Designing a minibinder against the thioesterase YigI

The target is the medium/long-chain acyl-CoA thioesterase YigI.

Target sequence: MTDFFDLARGALHAQPFSMLLGTELVQIGERGLTLRLPIRDELRQQHGFVHGGVISYLADNALTFAGAIALGPRVVTGEYKISYLRPAVRGALLARAELVYAGRGHATCQCHVYVLDGEKETLVALAQGTINRVGDGTDGNHSHAGAEASAAPPATAPDDSSAKDR

Starting binder sequence: NDDDDDDDLFSKKGRLRRLKWWAEDTKEDLQRGTEGASPEQRRLRKELLRMIEEAGDDAEALEEARLFAFKNLHRIFQ

Predicted starting complex, target first:
Amino acid sequence: MTDFFDLARGALHAQPFSMLLGTELVQIGERGLTLRLPIRDELRQQHGFVHGGVISYLADNALTFAGAIALGPRVVTGEYKISYLRPAVRGALLARAELVYAGRGHATCQCHVYVLDGEKETLVALAQGTINRVGDGTDGNHSHAGAEASAAPPATAPDDSSAKDR
Amino acid sequence: NDDDDDDDLFSKKGRLRRLKWWAEDTKEDLQRGTEGASPEQRRLRKELLRMIEEAGDDAEALEEARLFAFKNLHRIFQ
């Protein structure tokens, strides 16, 4: 537990994007983990709410760590769905992910994202996804994108390189 | 037994099964080799393979191997 916490925190700290955003590991165990992300103005969209992409990033990252509990350290998100339930405005985001099911090369995980403002926790998003073990040791499935993605520092990269915010 | 997926998921038996799956799949990856691997990467991959092979069905030893892989993830699998 404590040794695994230090390793998971190290993996998180190796993600430049997570360090840019300020994501913290709160706890991790055999059933799941919690990530925390203090809300800063740089994380807001134009109406003052936390950007949905930040919430999605946090859920995605938490799901991937939860899958790693079952599958080991070489994992990628295969897919996930997220439902945005309420706006997040101030305080900190908490993403609580848990392992729901594990097969040999994949795991199903669920993540509840809350905003904590003072002592009030409000559920702001719910996600569920499939996490895949990378490598070609899975049942003849050859996912080149998955294998290459997980060999880099464990991070889900945003694909918004052609932004039109100018 | 087959009806206890949630219990099997977090039971000692379920945990050992997942560790053995991880170990077998990782061993295959390590034995397949990688062209262009650095000397450090080759050394760490060989050590991880040794740990997996020595662990057999010992859950604690398998977990130690998995923690070693986790600690050295970028250096083993770049």
């Amino acid at each position: 537990m404590t040794d695994f916490f230090d390793l998971a925190r190290g993996a998180l700290h190796a993600q430049p994007f997570s360090m840019l955003l300020g994501t913290e590991l709160v706890q991790i165990g055999e059933r799941g983990l919690t990530l925390r992300l203090p809300i800063r103005d740089e994380l807001r969209q134009q109406h003052g709410f936390v950007h949905g992409g930040v919430i999605s990033y946090l859920a995605d990252n938490a799901l991937t760590f939860a899958g790693a509990i079952a599958l080991g350290p070489r994992v990628v998100t295969g897919e996930y769905k997220i439902s945005y339930l309420r706006p997040a405005v101030r305080g900190a985001l908490l993403a609580r992910a848990e392992l729901v099911y594990a097969g040999r090369g994949h795991a199903t995980c669920q993540c509840h994202v809350y905003v904590l403002d003072g002592e009030k926790e409000t559920l702001v998003a719910l996600a569920q996804g499939t996490i895949n073990r990378v490598g070609d040791g899975t049942d003849g499935n050859h996912s080149h994108a998955g294998a290459e993605a997980s060999a880099a520092p464990p991070a889900t990269a945003p694909d918004d390189s052609s932004a039109k915010d100018r | 037994n087959d009806d206890d997926d949630d219990d099997d998921l977090f039971s000692k038996k379920g945990r050992l099964r997942r560790l053995k799956w991880w170990a077998e799949d990782t061993k295959e990856d390590l034995q397949r080799g990688t062209e262009g691997a650095s000397p450090e990467q080759r050394r760490l991959r060989k050590e991880l393979l040794r740990m997996i092979e020595e662990a057999g069905d010992d859950a604690e030893a398998l977990e130690e191997a998995r923690l070693f892989a986790f600690k050295n993830l970028h250096r083993i699998f770049q």

All structures and outcomes here are computed predictions, and none has been measured.

What does Arg18Glu+Glu28Asp do to the starting design? In the binder's second helix, Arg18 rests against target Ala70, while Glu28 has no steady partner. The mutant is predicted to weaken binding sharply. Glu18 still meets Ala70 and Asp28 stays free, but the binder shifts and its Leu67 leaves target Leu7. The charge reversal may be responsible, though the replacements are not tested separately.

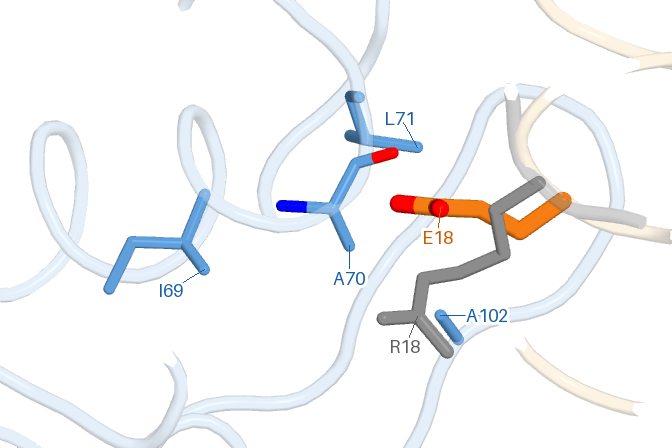
Arg18Glu is shown near target Ile69, Ala70 and Ala102, with the old side chain gray, the new one orange and target residues blue. Each close-up shows one of several predicted models, with close polar atoms joined by dashes; the text counts only contacts that most of the models share.

How does Phe10Tyr+Trp21Glu fare? The binder's loop residue Phe10 lies against target Arg31 and Leu99, and its Trp21, in the second helix, covers target Gly103 and Arg104. Binding is predicted to weaken greatly, and no reliable placement emerges. Trading a broad ring for a small acid plausibly removes useful packing, but Tyr10 could share the blame.

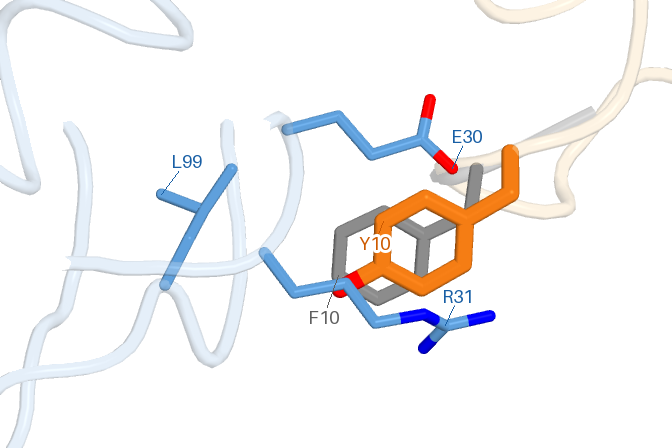
Phe10Tyr, overlaid on the earlier pose, is shown with target Glu30, Arg31 and Leu99.

What about Arg18Phe+Trp21Glu, which changes the side chains facing target Ala70 and target Gly103 and Arg104? This too is predicted to weaken binding greatly, leaving the pose uncertain. The recurrence of Trp21Glu casts suspicion on it without clearing Phe18.

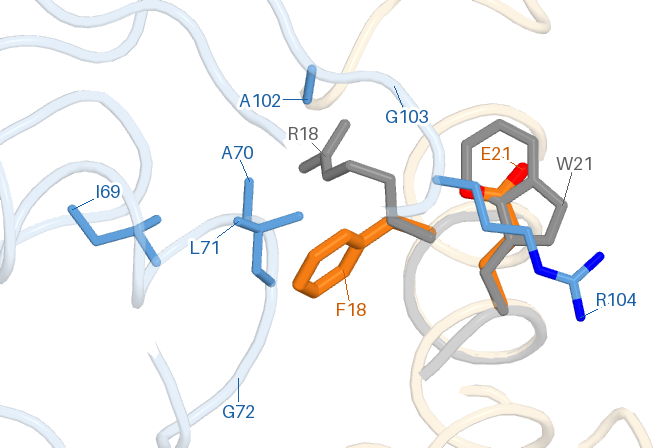
Arg18Phe+Trp21Glu, overlaid on the earlier pose, is shown with target Ala70, Gly103 and Arg104.

Would Trp21Lys+Glu28Asn behave differently? It puts a positive charge in place of the ring on target Gly103 and Arg104, and neutralizes the unpartnered binder Glu28. Predicted binding weakens severely, with no trustworthy pose. Neither charge has served at position 21, which suggests that the ring matters, although it is never replaced alone.

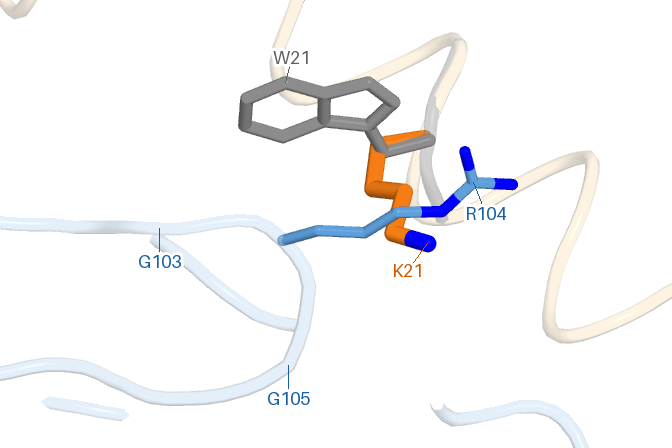
Trp21Lys, overlaid on the earlier pose, is shown with target Gly103, Arg104 and Gly105.

What happens with Trp22Gln alone? Binder Trp22, also in the second helix, only grazes target Leu71, Gly72, Pro73 and Arg133. The replacement is predicted to weaken binding. In a shifted pose, Gln22 hydrogen-bonds to the backbone of target Ala70 and Gly72 and touches Leu71. These gains do not explain the result; perhaps the tryptophan's bulk helps seat the helix.

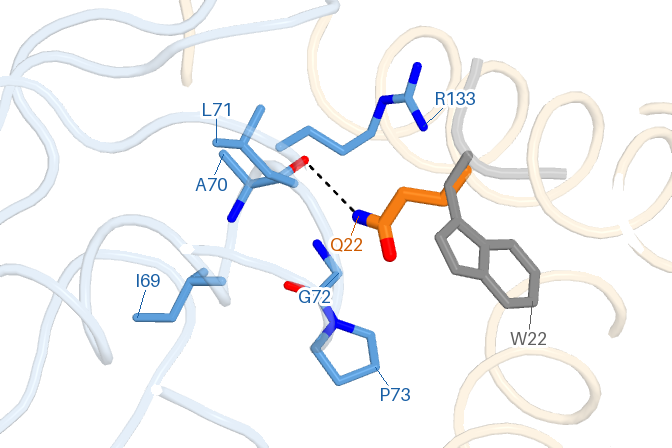
Trp22Gln is shown with target Ala70, Leu71, Gly72 and Arg133.

How does the binder respond to Asp25Asn+Phe77Leu? Its Asp25 forms salt bridges with target Arg104 and Arg133, and its Phe77, in the terminal loop, leans on target Arg74. The mutant is predicted to weaken binding drastically and has no dependable pose. Asparagine lacks the charge that suits those arginines and leucine lacks a flat face, so either could contribute.

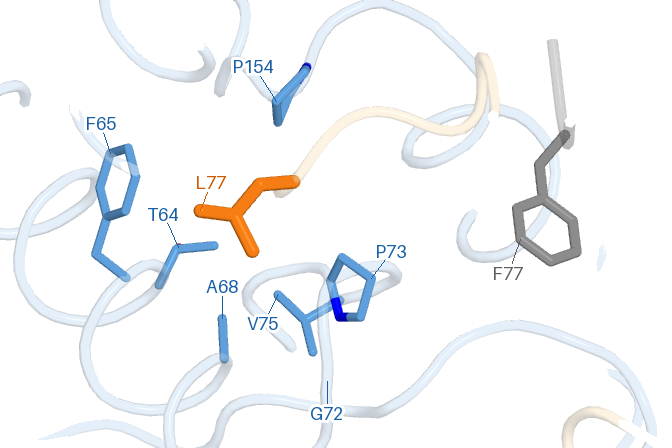
Phe77Leu, overlaid on the earlier pose, is shown with target Phe65, Pro73 and Val75.

What follows from Glu28Trp+Phe70His? Binder Glu28 has no lasting contact, whereas Phe70, in the fourth helix, nestles against target Phe4, Leu7 and Pro73. A large weakening of binding is predicted, and the placement is unresolved. Histidine is probably too polar for this greasy patch, though the bulky Trp28 may also interfere.

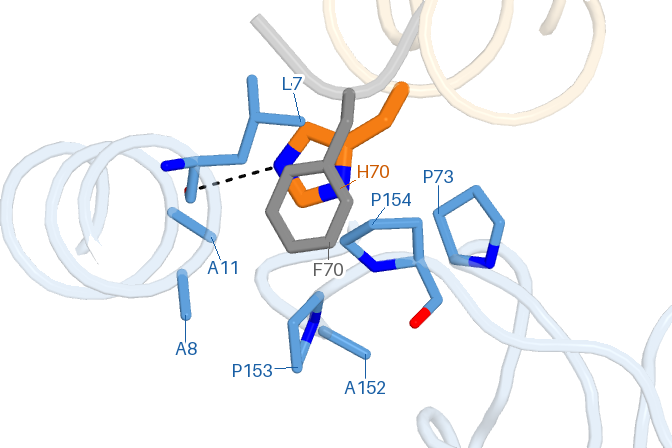
Phe70His is shown with target Leu7, Ala11 and Pro73.

What does Phe77Leu do by itself to the binder's contact with target Arg74? It is predicted to weaken binding. Leu77 merely brushes target Ala14, and as the pose moves, binder Leu73 leaves target Pro73 and Arg74 and binder Asp25 loses its salt bridge to target Arg133. The ring seems to anchor this end. The loss is milder than with Asp25Asn included, implying that the acid matters too.

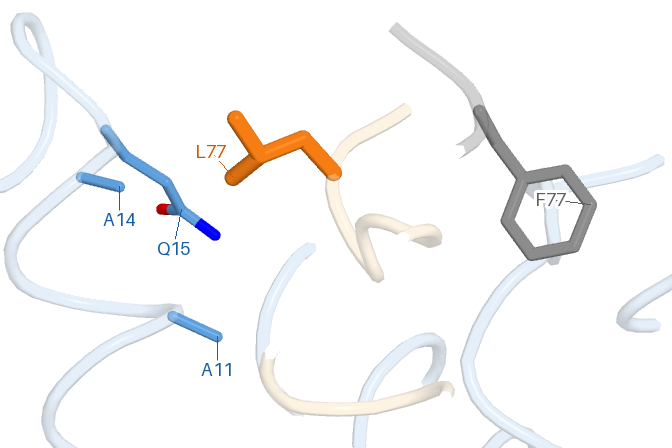
Phe77Leu is shown with target Ala11, Ala14 and Gln15, with the old binder overlaid on the new pose.

Where does Arg18Gln+Leu67Tyr lead? Binder Arg18 touches target Ala70, and Leu67, in the fourth helix, sits against target Phe4 and Leu7. The pair is predicted to strengthen binding and becomes the running best. The pose adjusts: Gln18 hydrogen-bonds to the backbone of target Ala102 and Gly103, Tyr67 contacts target Thr2 and Leu7, and binder Leu9 reaches target Tyr101. A neutral amide suits exposed backbone and a larger ring offers more surface, but the credit cannot be divided.

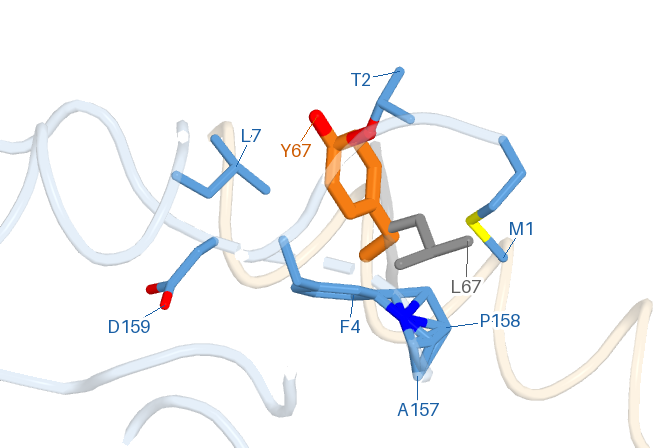
Leu67Tyr is shown with target Thr2, Phe4 and Leu7.

What does Asp29Glu+Asn72Glu do on this new background? Binder Asp29, in the second helix, pairs with target Arg74, while Asn72, in the fourth, has no steady partner. Predicted binding is essentially unchanged, so the running best stays. Glu29 keeps the salt bridge and also touches target Gly135, and Glu72 remains free. Charge apparently matters more than length at position 29.

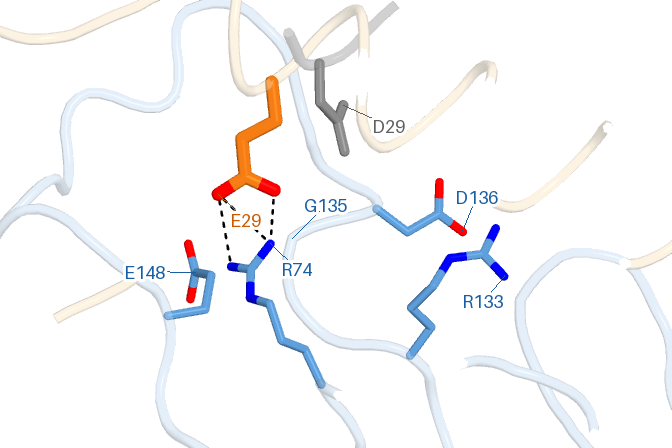
Asp29Glu is shown with target Arg74, Gly135 and Asp136.

How does Arg32Glu+Phe77Leu compare? The binder's loop residue Arg32 makes no persistent contact, and its Phe77 rests on target Arg74. The combination is predicted to weaken binding. Glu32 skims target Thr138, Leu77 moves to target Glu148, and binder Phe70 slips off target Phe4. This resembles the effect of Phe77Leu alone, so losing the ring is the likelier cause.

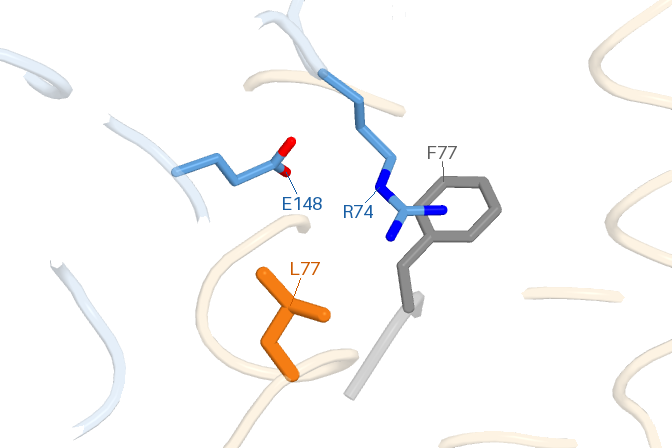
Phe77Leu is shown with target Arg74 and Glu148, with the old binder overlaid on the new pose.

What is the effect of Phe70Trp? In the running best, binder Phe70 contacts target Phe4, Leu7, Ala68, Gly72, Pro73 and Asp159. Binding is predicted to stay about the same, and the replacement is not kept. Trp70 retains target Phe4, Leu7, Ala68 and Pro73 in a shifted pose. The patch appears to accept a larger, mostly nonpolar ring without rewarding it.

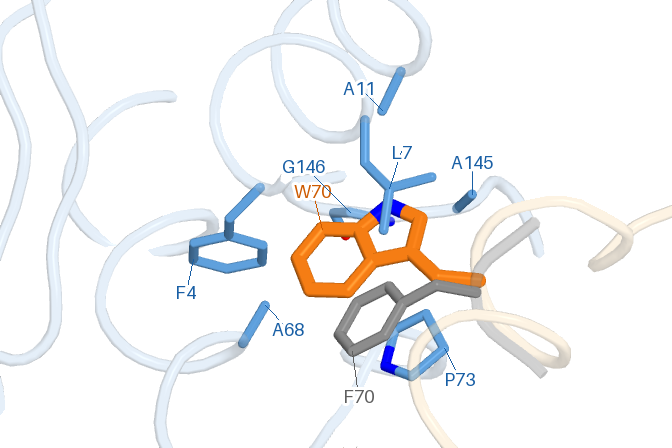
Phe70Trp is shown with target Phe4, Leu7, Ala68 and Pro73.

What comes of Gln18Phe+Glu60Met? Binder Gln18 bonds to the backbone of target Ala102 and Gly103, and Glu60, in the fourth helix, has no stable contact. The mutant is predicted to weaken binding greatly, with no convincing pose. Phenylalanine cannot make those hydrogen bonds, a plausible cause, although Met60 is not ruled out.

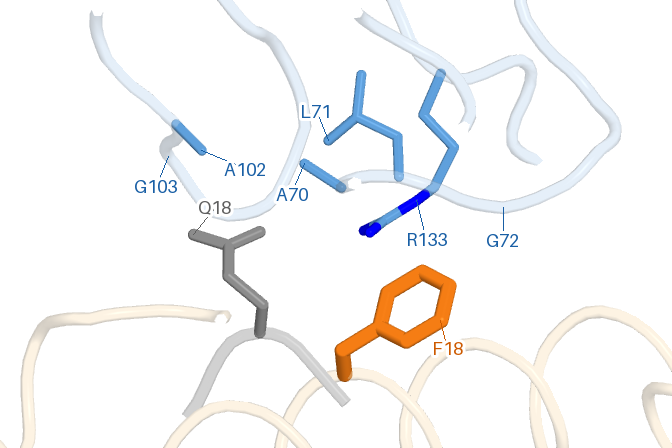
Gln18Phe is shown with target Ala70, Ala102 and Gly103.

How does Phe10Tyr+Glu63Asp turn out? Binder Phe10 now lies against target Glu30, Arg31 and Leu99, while Glu63, in the fourth helix, is unengaged. These replacements are predicted to weaken binding. Tyr10 stays on Glu30 and Arg31 and hydrogen-bonds to the Leu99 backbone, Asp63 touches nothing steadily, and binder Arg66 loses target Ala70 and Gly72. Reduced packing on Leu99 or aspartate's poorer fit in helices could be the reason.

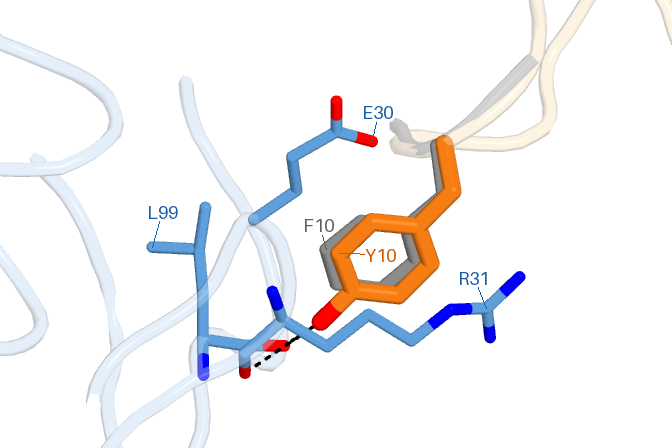
Phe10Tyr is shown with target Glu30, Arg31 and Leu99.

What does Trp22Gln do in the running best, where the binder's tryptophan still lightly touches target Leu71, Gly72, Pro73 and Arg133? This time it is predicted to weaken binding sharply. Gln22 again bonds to the backbone of target Ala70 and Gly72, while binder Arg66 leaves those residues and bonds to target Ala68. The pose moves on both backgrounds, supporting the idea that the large ring positions the binder.

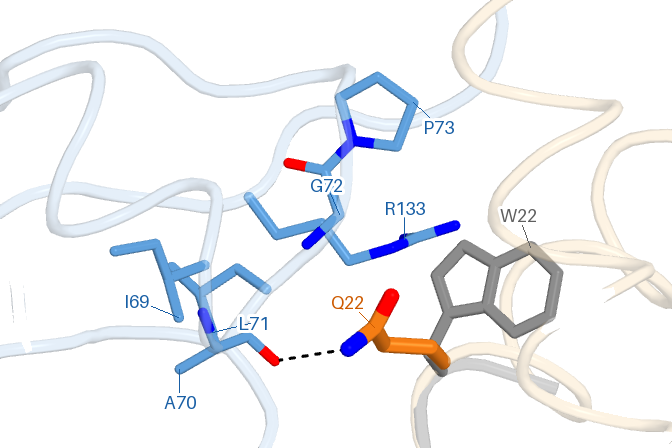
Trp22Gln is shown with target Ala70, Gly72, Pro73 and Arg133.

What about Arg66Phe+Lys71Tyr in the fourth helix? Binder Arg66 bonds to the backbone of target Ile69 and Ala70 and touches Gly72, and binder Lys71 lies on target Leu7. The prediction is for little change in binding, and the running best stands. Phe66 keeps Gly72 and Tyr71 keeps Leu7, while binder Arg15 picks up the backbone of target Ile69, perhaps offsetting the lost hydrogen bonds.

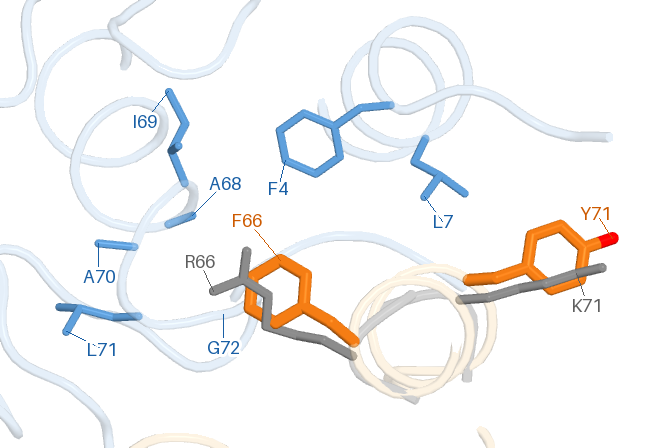
Arg66Phe+Lys71Tyr is shown with target Leu7, Ile69, Ala70 and Gly72.

And what does Glu63Tyr do, at a binder position with no steady target contact? It is predicted to strengthen binding and becomes the running best. The pose shifts, and Tyr63 just reaches target Phe4. A ring may suit this hydrophobic edge better than an acid, but so faint a contact does not fully explain the gain.

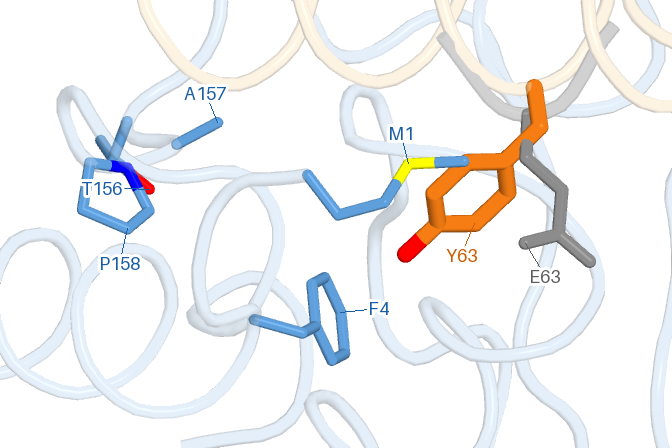
Glu63Tyr is shown with target Met1 and Phe4.

The best design overall carries Arg18Gln+Glu63Tyr+Leu67Tyr. It has a confidently modelled interface and is predicted to bind far more strongly than the starting design.

Final binder sequence: NDDDDDDDLFSKKGRLRQLKWWAEDTKEDLQRGTEGASPEQRRLRKELLRMIEEAGDDAEALYEARYFAFKNLHRIFQ

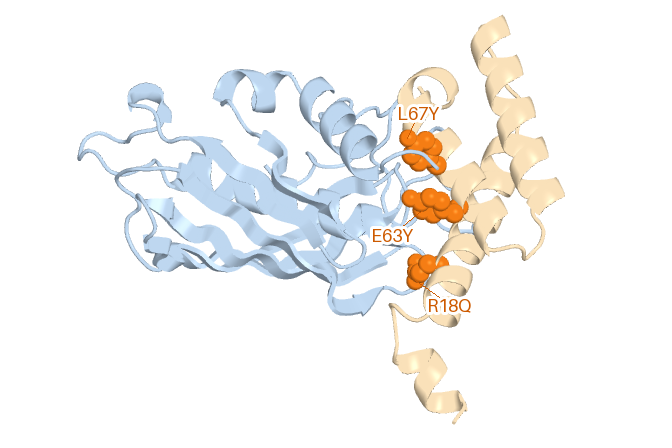
The final complex is shown with the target pale blue, the binder pale orange and the side chains that differ from the start as orange spheres.

The predictions favor a binder that pairs acids with the target's arginines and lays rings on its packing surfaces. Binder Glu24 and Asp25 meet target Arg104, Asp25 also meets Arg133, and either acid at binder position 29 serves target Arg74. Binder Trp21 covers target Gly103 and Arg104, Trp22 lies by target Arg133, and Phe77 rests on target Arg74. Around target Phe4, Leu7 and Pro73, the favored binder residues are phenylalanine or tryptophan at 70 and tyrosine at 63 and 67. Binder Leu9 and Phe10 cover the strand around target Leu99, and Gln18 supplies a neutral amide for the backbone of target Ala102 and Gly103.

The clearest replacements to avoid are Trp22Gln and Phe77Leu, each predicted to weaken binding alone. Paired replacements also argue, less firmly, against a charge at binder position 21, glutamate or phenylalanine at 18, asparagine at 25, histidine at 70 and tyrosine at 10. In these models, a new hydrogen bond is no guarantee of improvement when it comes at the cost of a ring.